# Nanobody substitutions against a BFN domain-containing protein

The target was a BFN domain-containing protein from a Marinimicrobia bacterium.

Target sequence: MKLVDIKKISHDPRSKGYLVTLKSFEDSHSIDILVGTKDAKQISLAKEGINLPRPSTHDLLLNIVDSFDIKIKKIIITDYKSSTYYSKIVLYNTSMGEIQVDCRPSDGMIISLKSEAPIYISENLFNILSIDDTPPYKVSQNIQVESTSSLKKLNKELGEAIIAEEYEIAARLRDEISALSKKSIKK

Starting nanobody, numbered sequentially along the chain: QVQLVESGGGSVQAGGSLRLSCAASGSLISKYSMGWYRQAPGKQRELVAAIGRFGGIRYADFVKGRFTISRDNAKNTVYLQMNSLKPEDTAVYYCKASPLVLRGPGGPDEYWGQGTQVTVSS

The two are predicted to dock like this:
């Protein structure tokens, strides 16, 4: 399975929806998933860490899961057929063990952003659908924005820690990335 | 790695009130389910109250509306308001933090405070 990060959300004029770009931590390859306007808004709010005064449906879902001592392991985007992406949320609790539940990728992405659960794409699907997201030409600048460079390095280290199953390190890196992102917003 | 420090314990007569506080550092409690547990001498540690990341609340049956758990994510603190205290409430009270996401092959990570003594006299 390929570990991915939700890189960006962009409007797609042709479909009048939004493309969510999922970028591999291991290489420059990515995949775009089309979502509707309502889902794109929820993904954007979750990505920016914006909490509304009343719980959304996804907040309610996570509260129910948490209230019953159910743990989230990961989200997996598993298939693409008939122009539809399929995914699963992998859950665990002591009494039942591991359970996989079908979900839409848009819901899986929102759950991942709100819970910090990792998102994967099946290896076969990623190899078939991914594109090389490397810019065709790089412009070298002598002056680099240090905070942007720090975020890129921390995200790479986070992906490496998750792949290596170094979960204490991964938790620390997520905290550092979150703190740095908040400082960037204020500046 | 979150660190938890309890305070607000002490001695009180039956029918009295105490408010316990659990101050967290090293991480934000917004990432955790928070709980209060207690342990009397010679007994196993037992749940008193829990509050989830999104506000879901659970109380042990023996609480019977006497205690109220709350969280203040802005102050990074969890509270237990204890009213109508009984001698059987005498115990060491512990704060616990538990993440929602299971990342390791073992069980979930759980973080505990050092505890605060509550003594209720007749």
């Amino acid at each position: 399975m390929k570990l991915v990060d939700i890189k960006k959300i962009s409007h797609d004029p042709r479909s009048k929806g939004y493309l969510v770009t999922l970028k591999s931590f291991e290489d420059s390859h990515s995949i775009d998933i089309l979502v509707g306007t309502k889902d794109a808004k929820q993904i954007s709010l979750a990505k920016e860490g914006i909490n509304l005064p009343r719980p959304s449906t996804h907040d309610l879902l996570l509260n129910i899961v948490d209230s019953f001592d159910i743990k989230i392991k990961k989200i997996i985007i598993t298939d693409y057929k008939s122009s539809t992406y399929y995914s699963k949320i992998v859950l665990y609790n002591t009494s039942m063990g591991e359970i996989q539940v079908d979900c839409r990728p848009s819901d899986g992405m929102i759950i991942s952003l709100k819970s910090e659960a990792p998102i994967y794409i099946s290896e076969n699907l990623f190899n078939i659908l991914s594109i090389d997201d490397t810019p065709p030409y790089k412009v070298s600048q002598n002056i680099q924005v240090e905070s942007t460079s720090s975020l890129k390095k921390l995200n790479k280290e986070l992906g490496e820690a998750i792949i290596a199953e170094e979960y204490e390190i991964a938790a620390r890196l997520r905290d550092e990335i979150s703190a740095l992102s908040k400082k960037s917003i204020k500046k | 790695q979150v660190q938890l420090v309890e305070s607000g314990g002490g001695s009180v007569q039956a029918g009295g009130s105490l408010r316990l506080s659990c101050a967290a550092s090293g991480s934000l409690i917004s990432k955790y389910s928070m709980g209060w547990y207690r342990q009397a001498p010679g007994k196993q540690r037992e749940l008193v109250a829990a509050i989830g990341r999104f506000g879901g609340i659970r109380y042990a049956d023996f609480v019977k509306g006497r205690f109220t758990i709350s969280r203040d994510n802005a102050k990074n603190t969890v509270y237990l308001q204890m009213n109508s205290l009984k001698p059987e409430d005498t115990a060491v009270y512990y704060c616990k933090a538990s993440p929602l996401v299971l990342r390791g092959p073992g069980g979930p990570d759980e973080y505990w405070g050092q505890g605060t003594q509550v003594t209720v006299s007749s």

All structures and binding outcomes here were computed, not measured.

## P105F

The first design put phenylalanine in place of the binder's P105, a CDR3 residue with no lasting target contact. It was a much poorer predicted binder and had no reliable pose, so the starting nanobody remained the incumbent. Proline may have been shaping the loop.

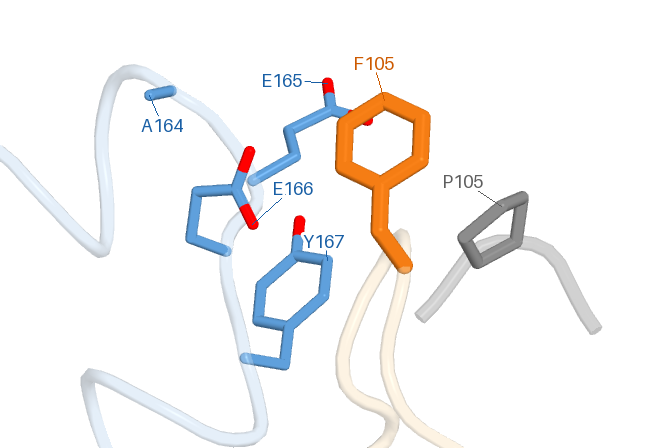
P105F overlaid on the earlier pose near target E165 and Y167, with the old side chain gray, the new one orange and target residues blue. In every panel, a dashed line is a polar contact in that particular model; only those that persist from model to model count as bonds in the text.

## P105L

Leucine replaced the same non-contacting proline. This was predicted to weaken binding, and the pose was again uncertain. Both replacements lacked proline's backbone constraint, which would fit a structural role.

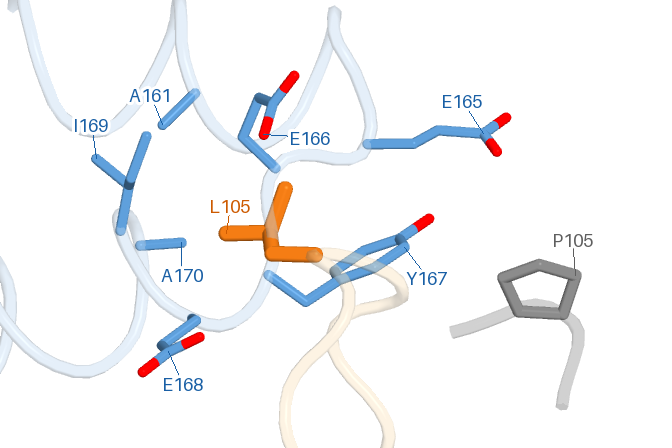
P105L overlaid on the earlier pose near target E165, Y167 and I169.

## G56T

In CDR2, G56, whose backbone hydrogen-bonded to target N63, became threonine. The design was a better predicted binder and became the incumbent. T56 also hydrogen-bonded to N63; its hydroxyl probably suited that amide, and its branched side chain may have steadied the loop.

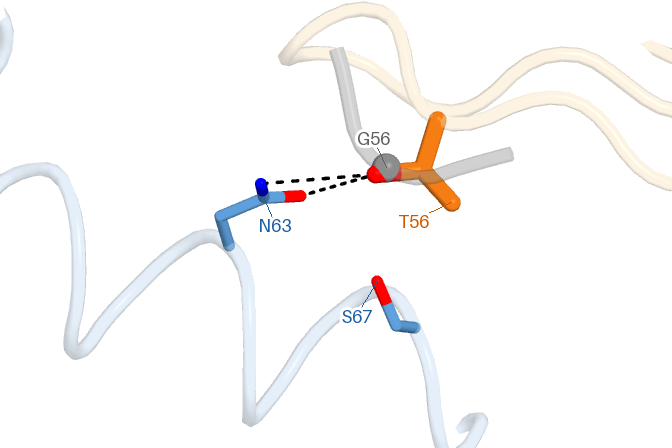
G56T with target N63 and S67.

## E110D

The binder's E110, which had no persistent target contact, was shortened to aspartate. Predicted binding weakened. D110 only grazed target K71, and the contacts did not explain the loss.

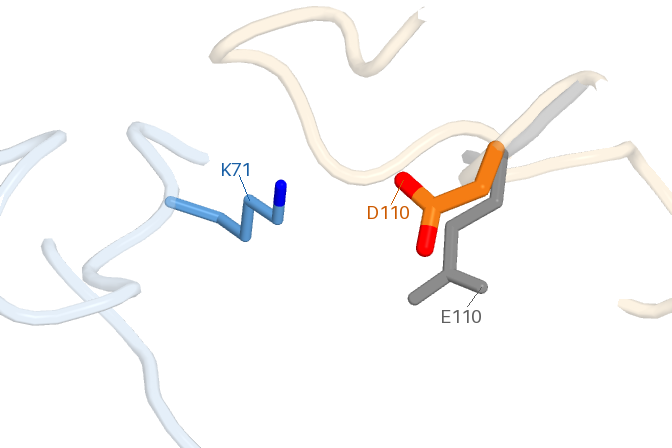
E110D near target K71, with the old binder overlaid on the new pose.

## S33H/F54L/V101Y

This design changed a residue in each CDR. S33 brushed target D66, F54 lay against target L62, N63 and D66, and V101 rested on target S115 and A117. The result was a far poorer predicted binder that could not be placed reliably. Leucine may have covered the helix less well, or tyrosine crowded its site, but the effects could not be separated.

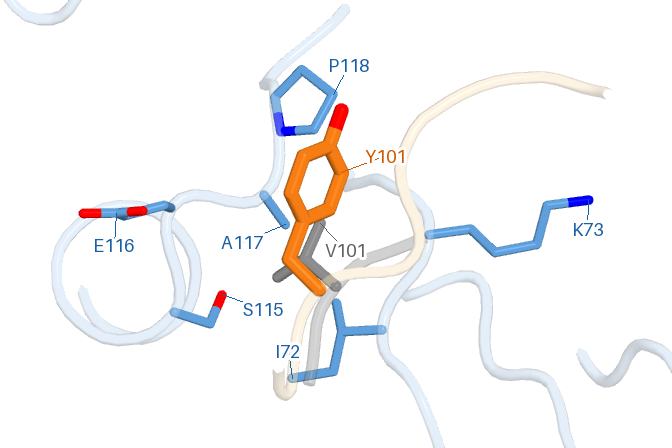
V101Y with target S115, E116 and A117.

## F54L/T56D/L100F

F54L, facing the same helix, was combined with substitutions at T56, the partner of target N63, and L100, which packed against target D66 and I72 and paired with the I72 backbone. Together they were predicted to weaken binding greatly, leaving no dependable pose. An aspartate near acidic D66 and an oversized ring at position 100 were both plausible causes.

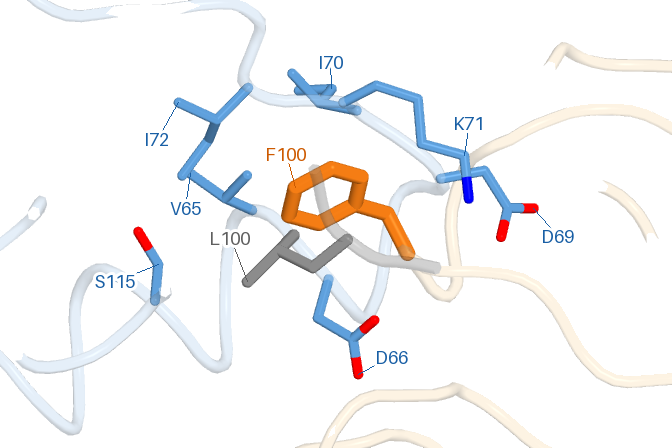
L100F overlaid on the earlier pose near target D66 and I72.

## S98D

Aspartate replaced the binder's S98, which hydrogen-bonded to target K71. Predicted binding fell sharply, and no clear pose emerged. Although aspartate can pair with lysine, nearby target D69 may have made the site inhospitable to another acid.

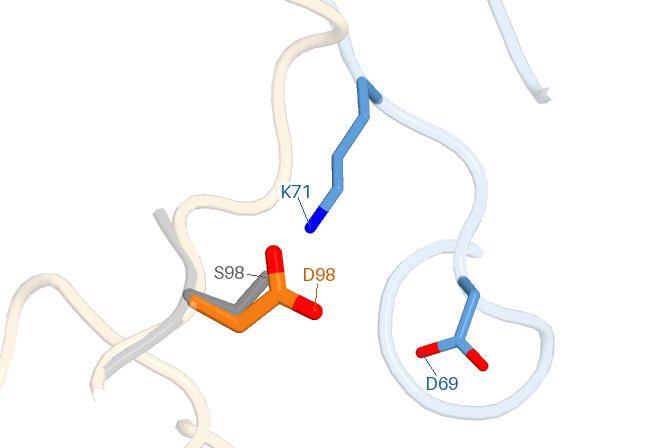
S98D overlaid on the earlier pose near target D69 and K71.

## R53K/T56S/L102F

The binder's R53 hydrogen-bonded to the target's K114 backbone and, through its own backbone, to D66. T56 bonded to target N63, while L102 lay on target K71 and Y92 and paired with the I72 backbone. Substituting lysine, serine and phenylalanine gave a much poorer predicted binder with an unresolved pose. Broad chemical character was preserved, so side-chain shape probably mattered somewhere in the set.

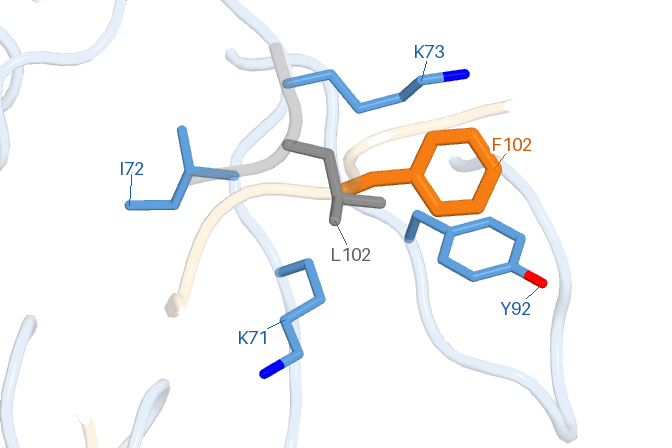
L102F overlaid on the earlier pose near target K71, K73 and Y92.

## R53K/F54H/L102F

R53K and L102F were next joined by histidine at F54, the binder's ring against target L62, N63 and D66. This too was predicted to weaken binding severely, with no trustworthy pose. The shared substitutions may have been responsible, though a more polar ring beside L62 could also have contributed.

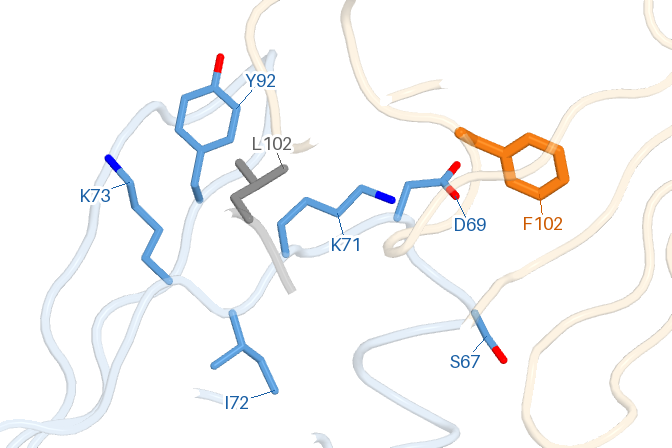
L102F overlaid on the earlier pose near target K71, I72 and Y92.

## R58L

R58 in CDR2, only lightly in contact with target S67, became leucine. The design was a far poorer predicted binder and lacked a settled pose. So slight a contact hardly explained this, but arginine's charge may have complemented the acidic surface around target D69.

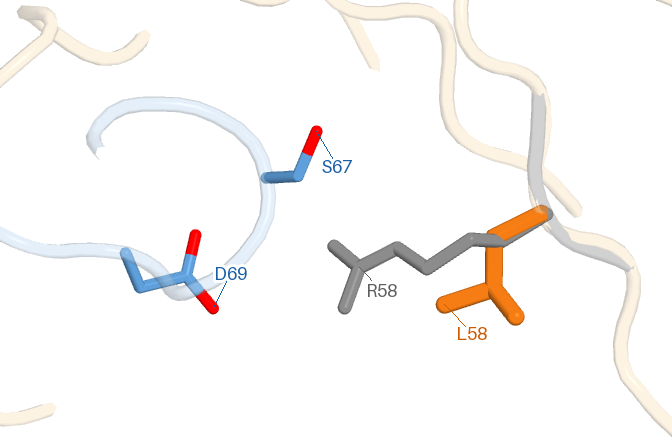
R58L overlaid on the earlier pose near target S67 and D69.

## K31H

Histidine replaced K31 in CDR1, which lay against target E116 and formed a salt bridge with it. The substitution was predicted to weaken binding. H31 kept the packing and made a hydrogen bond to E116, but a mostly neutral ring probably could not make up for the lost charge pair.

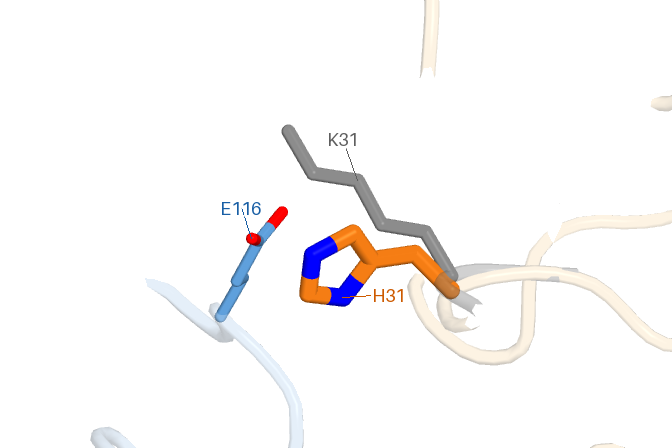
K31H with target E116, the old binder overlaid on the new pose.

## V101E

The binder's V101, seated on target S115 and A117, was changed to glutamate. A much poorer predicted binder resulted, with no reliable placement. A carboxylate likely suited neither this small packing site nor the neighbouring target E116.

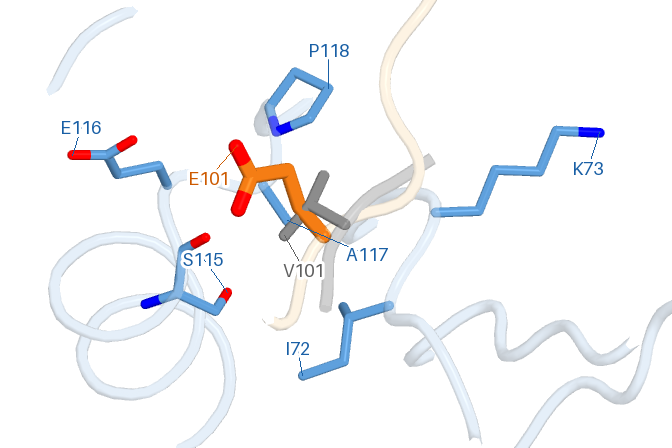
V101E with target S115, E116 and A117.

## R103L

Leucine replaced R103 in CDR3, which hydrogen-bonded to the backbone of target E116. Predicted binding weakened greatly, and the pose became uncertain. Leucine's side chain offered neither a hydrogen-bond donor nor a positive charge, and either loss could have mattered.

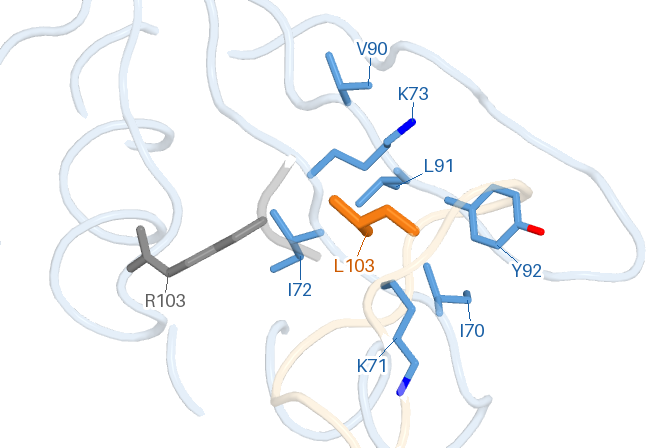
R103L overlaid on the earlier pose, with target K71, K73 and Y92.

## R58N

The binder's R58, with its glancing contact to target S67, was now changed to asparagine. This was a far poorer predicted binder, without a convincing pose. Polar and nonpolar replacements had fared alike, suggesting a need for arginine's charge or reach.

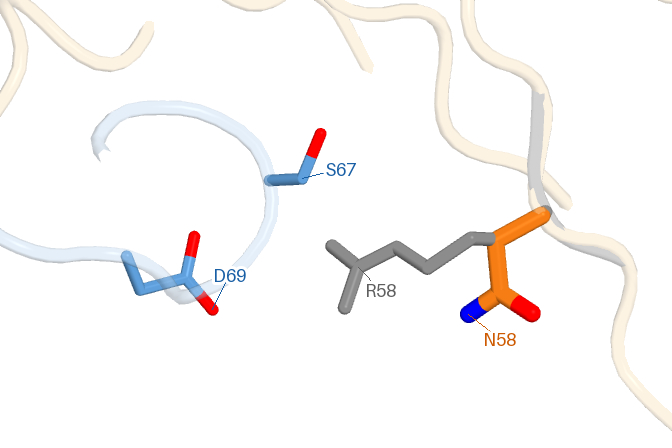
R58N overlaid on the earlier pose near target S67 and D69.

## K31G/L100V/R103L

This design replaced K31 and R103, both partners of target E116, and shortened L100, which sat against target D66 and I72. It was predicted to weaken binding drastically and could not be positioned with confidence. R103L alone had done similar damage, so the cost of the other substitutions stayed unknown.

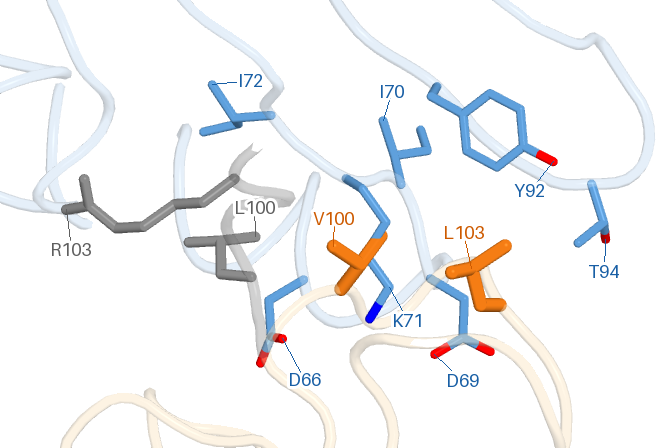
L100V and R103L overlaid on the earlier pose near target D66, I72 and Y92.

## K31Q/T56S/R103N

Amides replaced the same partners of target E116, and serine replaced T56 opposite target N63. The design was a much poorer predicted binder, with no well-defined pose. Polarity may have been no substitute for positive charge near E116, although T56S could have contributed.

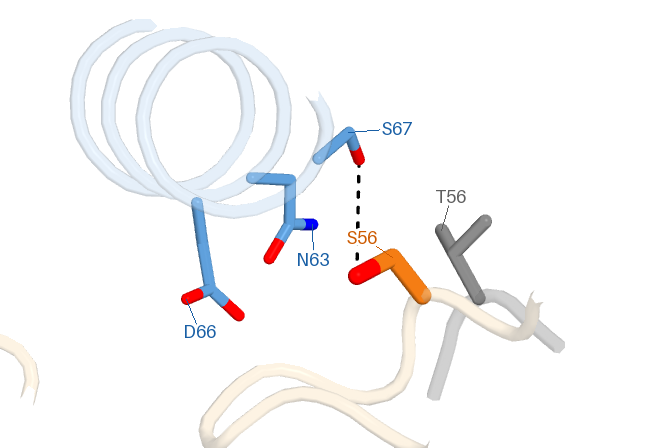
T56S with target N63, D66 and S67.

## S98E/P99E/L102Q

The binder's S98 and the backbone of P99 hydrogen-bonded to target K71, while L102 packed against that lysine and target Y92. Glutamates at 98 and 99, with glutamine at 102, were predicted to weaken binding greatly. No reliable pose remained. Added negative charge, a looser loop and lost hydrophobic packing were all possible reasons.

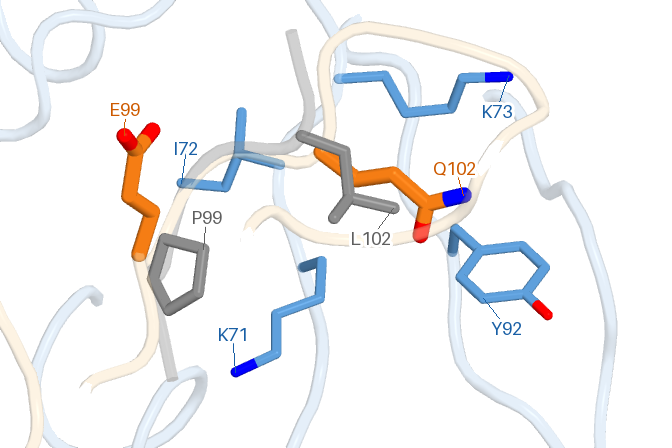
L102Q and P99E with target K71, K73 and Y92.

## S33R/G52T/G104S

In the incumbent, still carrying only G56T, S33 and G52 just brushed target D66, and G104 made no sustained contact. Changing them to arginine, threonine and serine was predicted to strengthen binding greatly, and this design became the incumbent.

R33 formed salt bridges with target D66 and D69, hydrogen-bonded to the D66 backbone and lay against D69, though it also approached the like charge of target K71. T52 hydrogen-bonded to target N63 and packed against D66 and S67. S104 found no steady partner. Better charge pairing and a closer fit along the helix probably explained the gain, but none of these substitutions was tested alone.

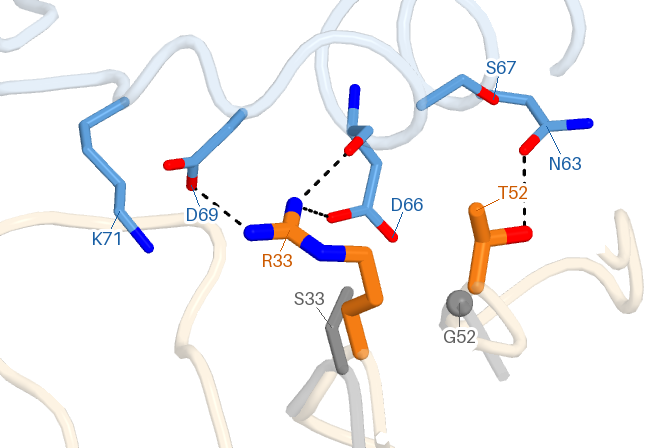
S33R and G52T with target N63, D66, S67, D69 and K71.

## S33R/G52T/G56T/G104S and what the target favored

The best design overall carried S33R/G52T/G56T/G104S. It was a far better predicted binder than the starting nanobody, with a confidently modelled interface.

Final sequence: QVQLVESGGGSVQAGGSLRLSCAASGSLISKYRMGWYRQAPGKQRELVAAITRFGTIRYADFVKGRFTISRDNAKNTVYLQMNSLKPEDTAVYYCKASPLVLRSPGGPDEYWGQGTQVTVSS

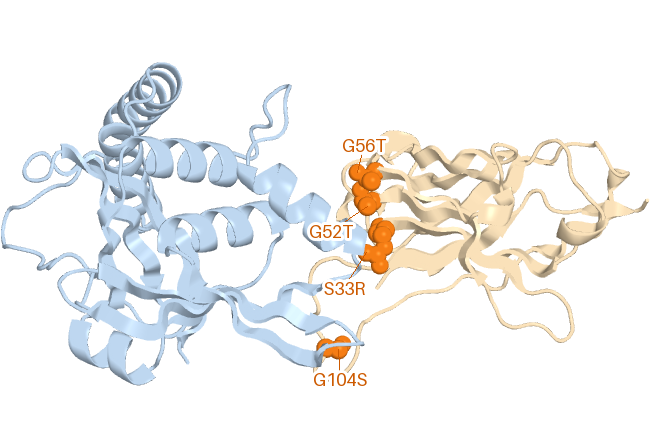
The final complex, with the target pale blue, the binder pale orange and the substituted side chains as orange spheres.

The predictions favored positive side chains facing the target's acids: binder R33 at D66 and D69, and binder K31 and R103 at E116. Along the target helix, they favored small hydrogen-bonding residues, threonines at 52 and 56, directed at N63. Beside these, the binder retained R53's backbone bond to target D66 and F54's ring on target L62 and N63.

In CDR3, the favored design kept aliphatic side chains. L100 and L102 paired with the backbone of target I72 and packed around it, V101 covered target S115 and A117, and the adjacent P99 backbone held target K71. Evidence for the two leucines, R53, F54 and P99 came only from contacts and combined substitutions.

The predictions disfavored acids at binder positions 98 and 101, and loss of the basic residues at 31, 58 and 103. They also favored keeping P105 and E110, even though neither steadily touched the target.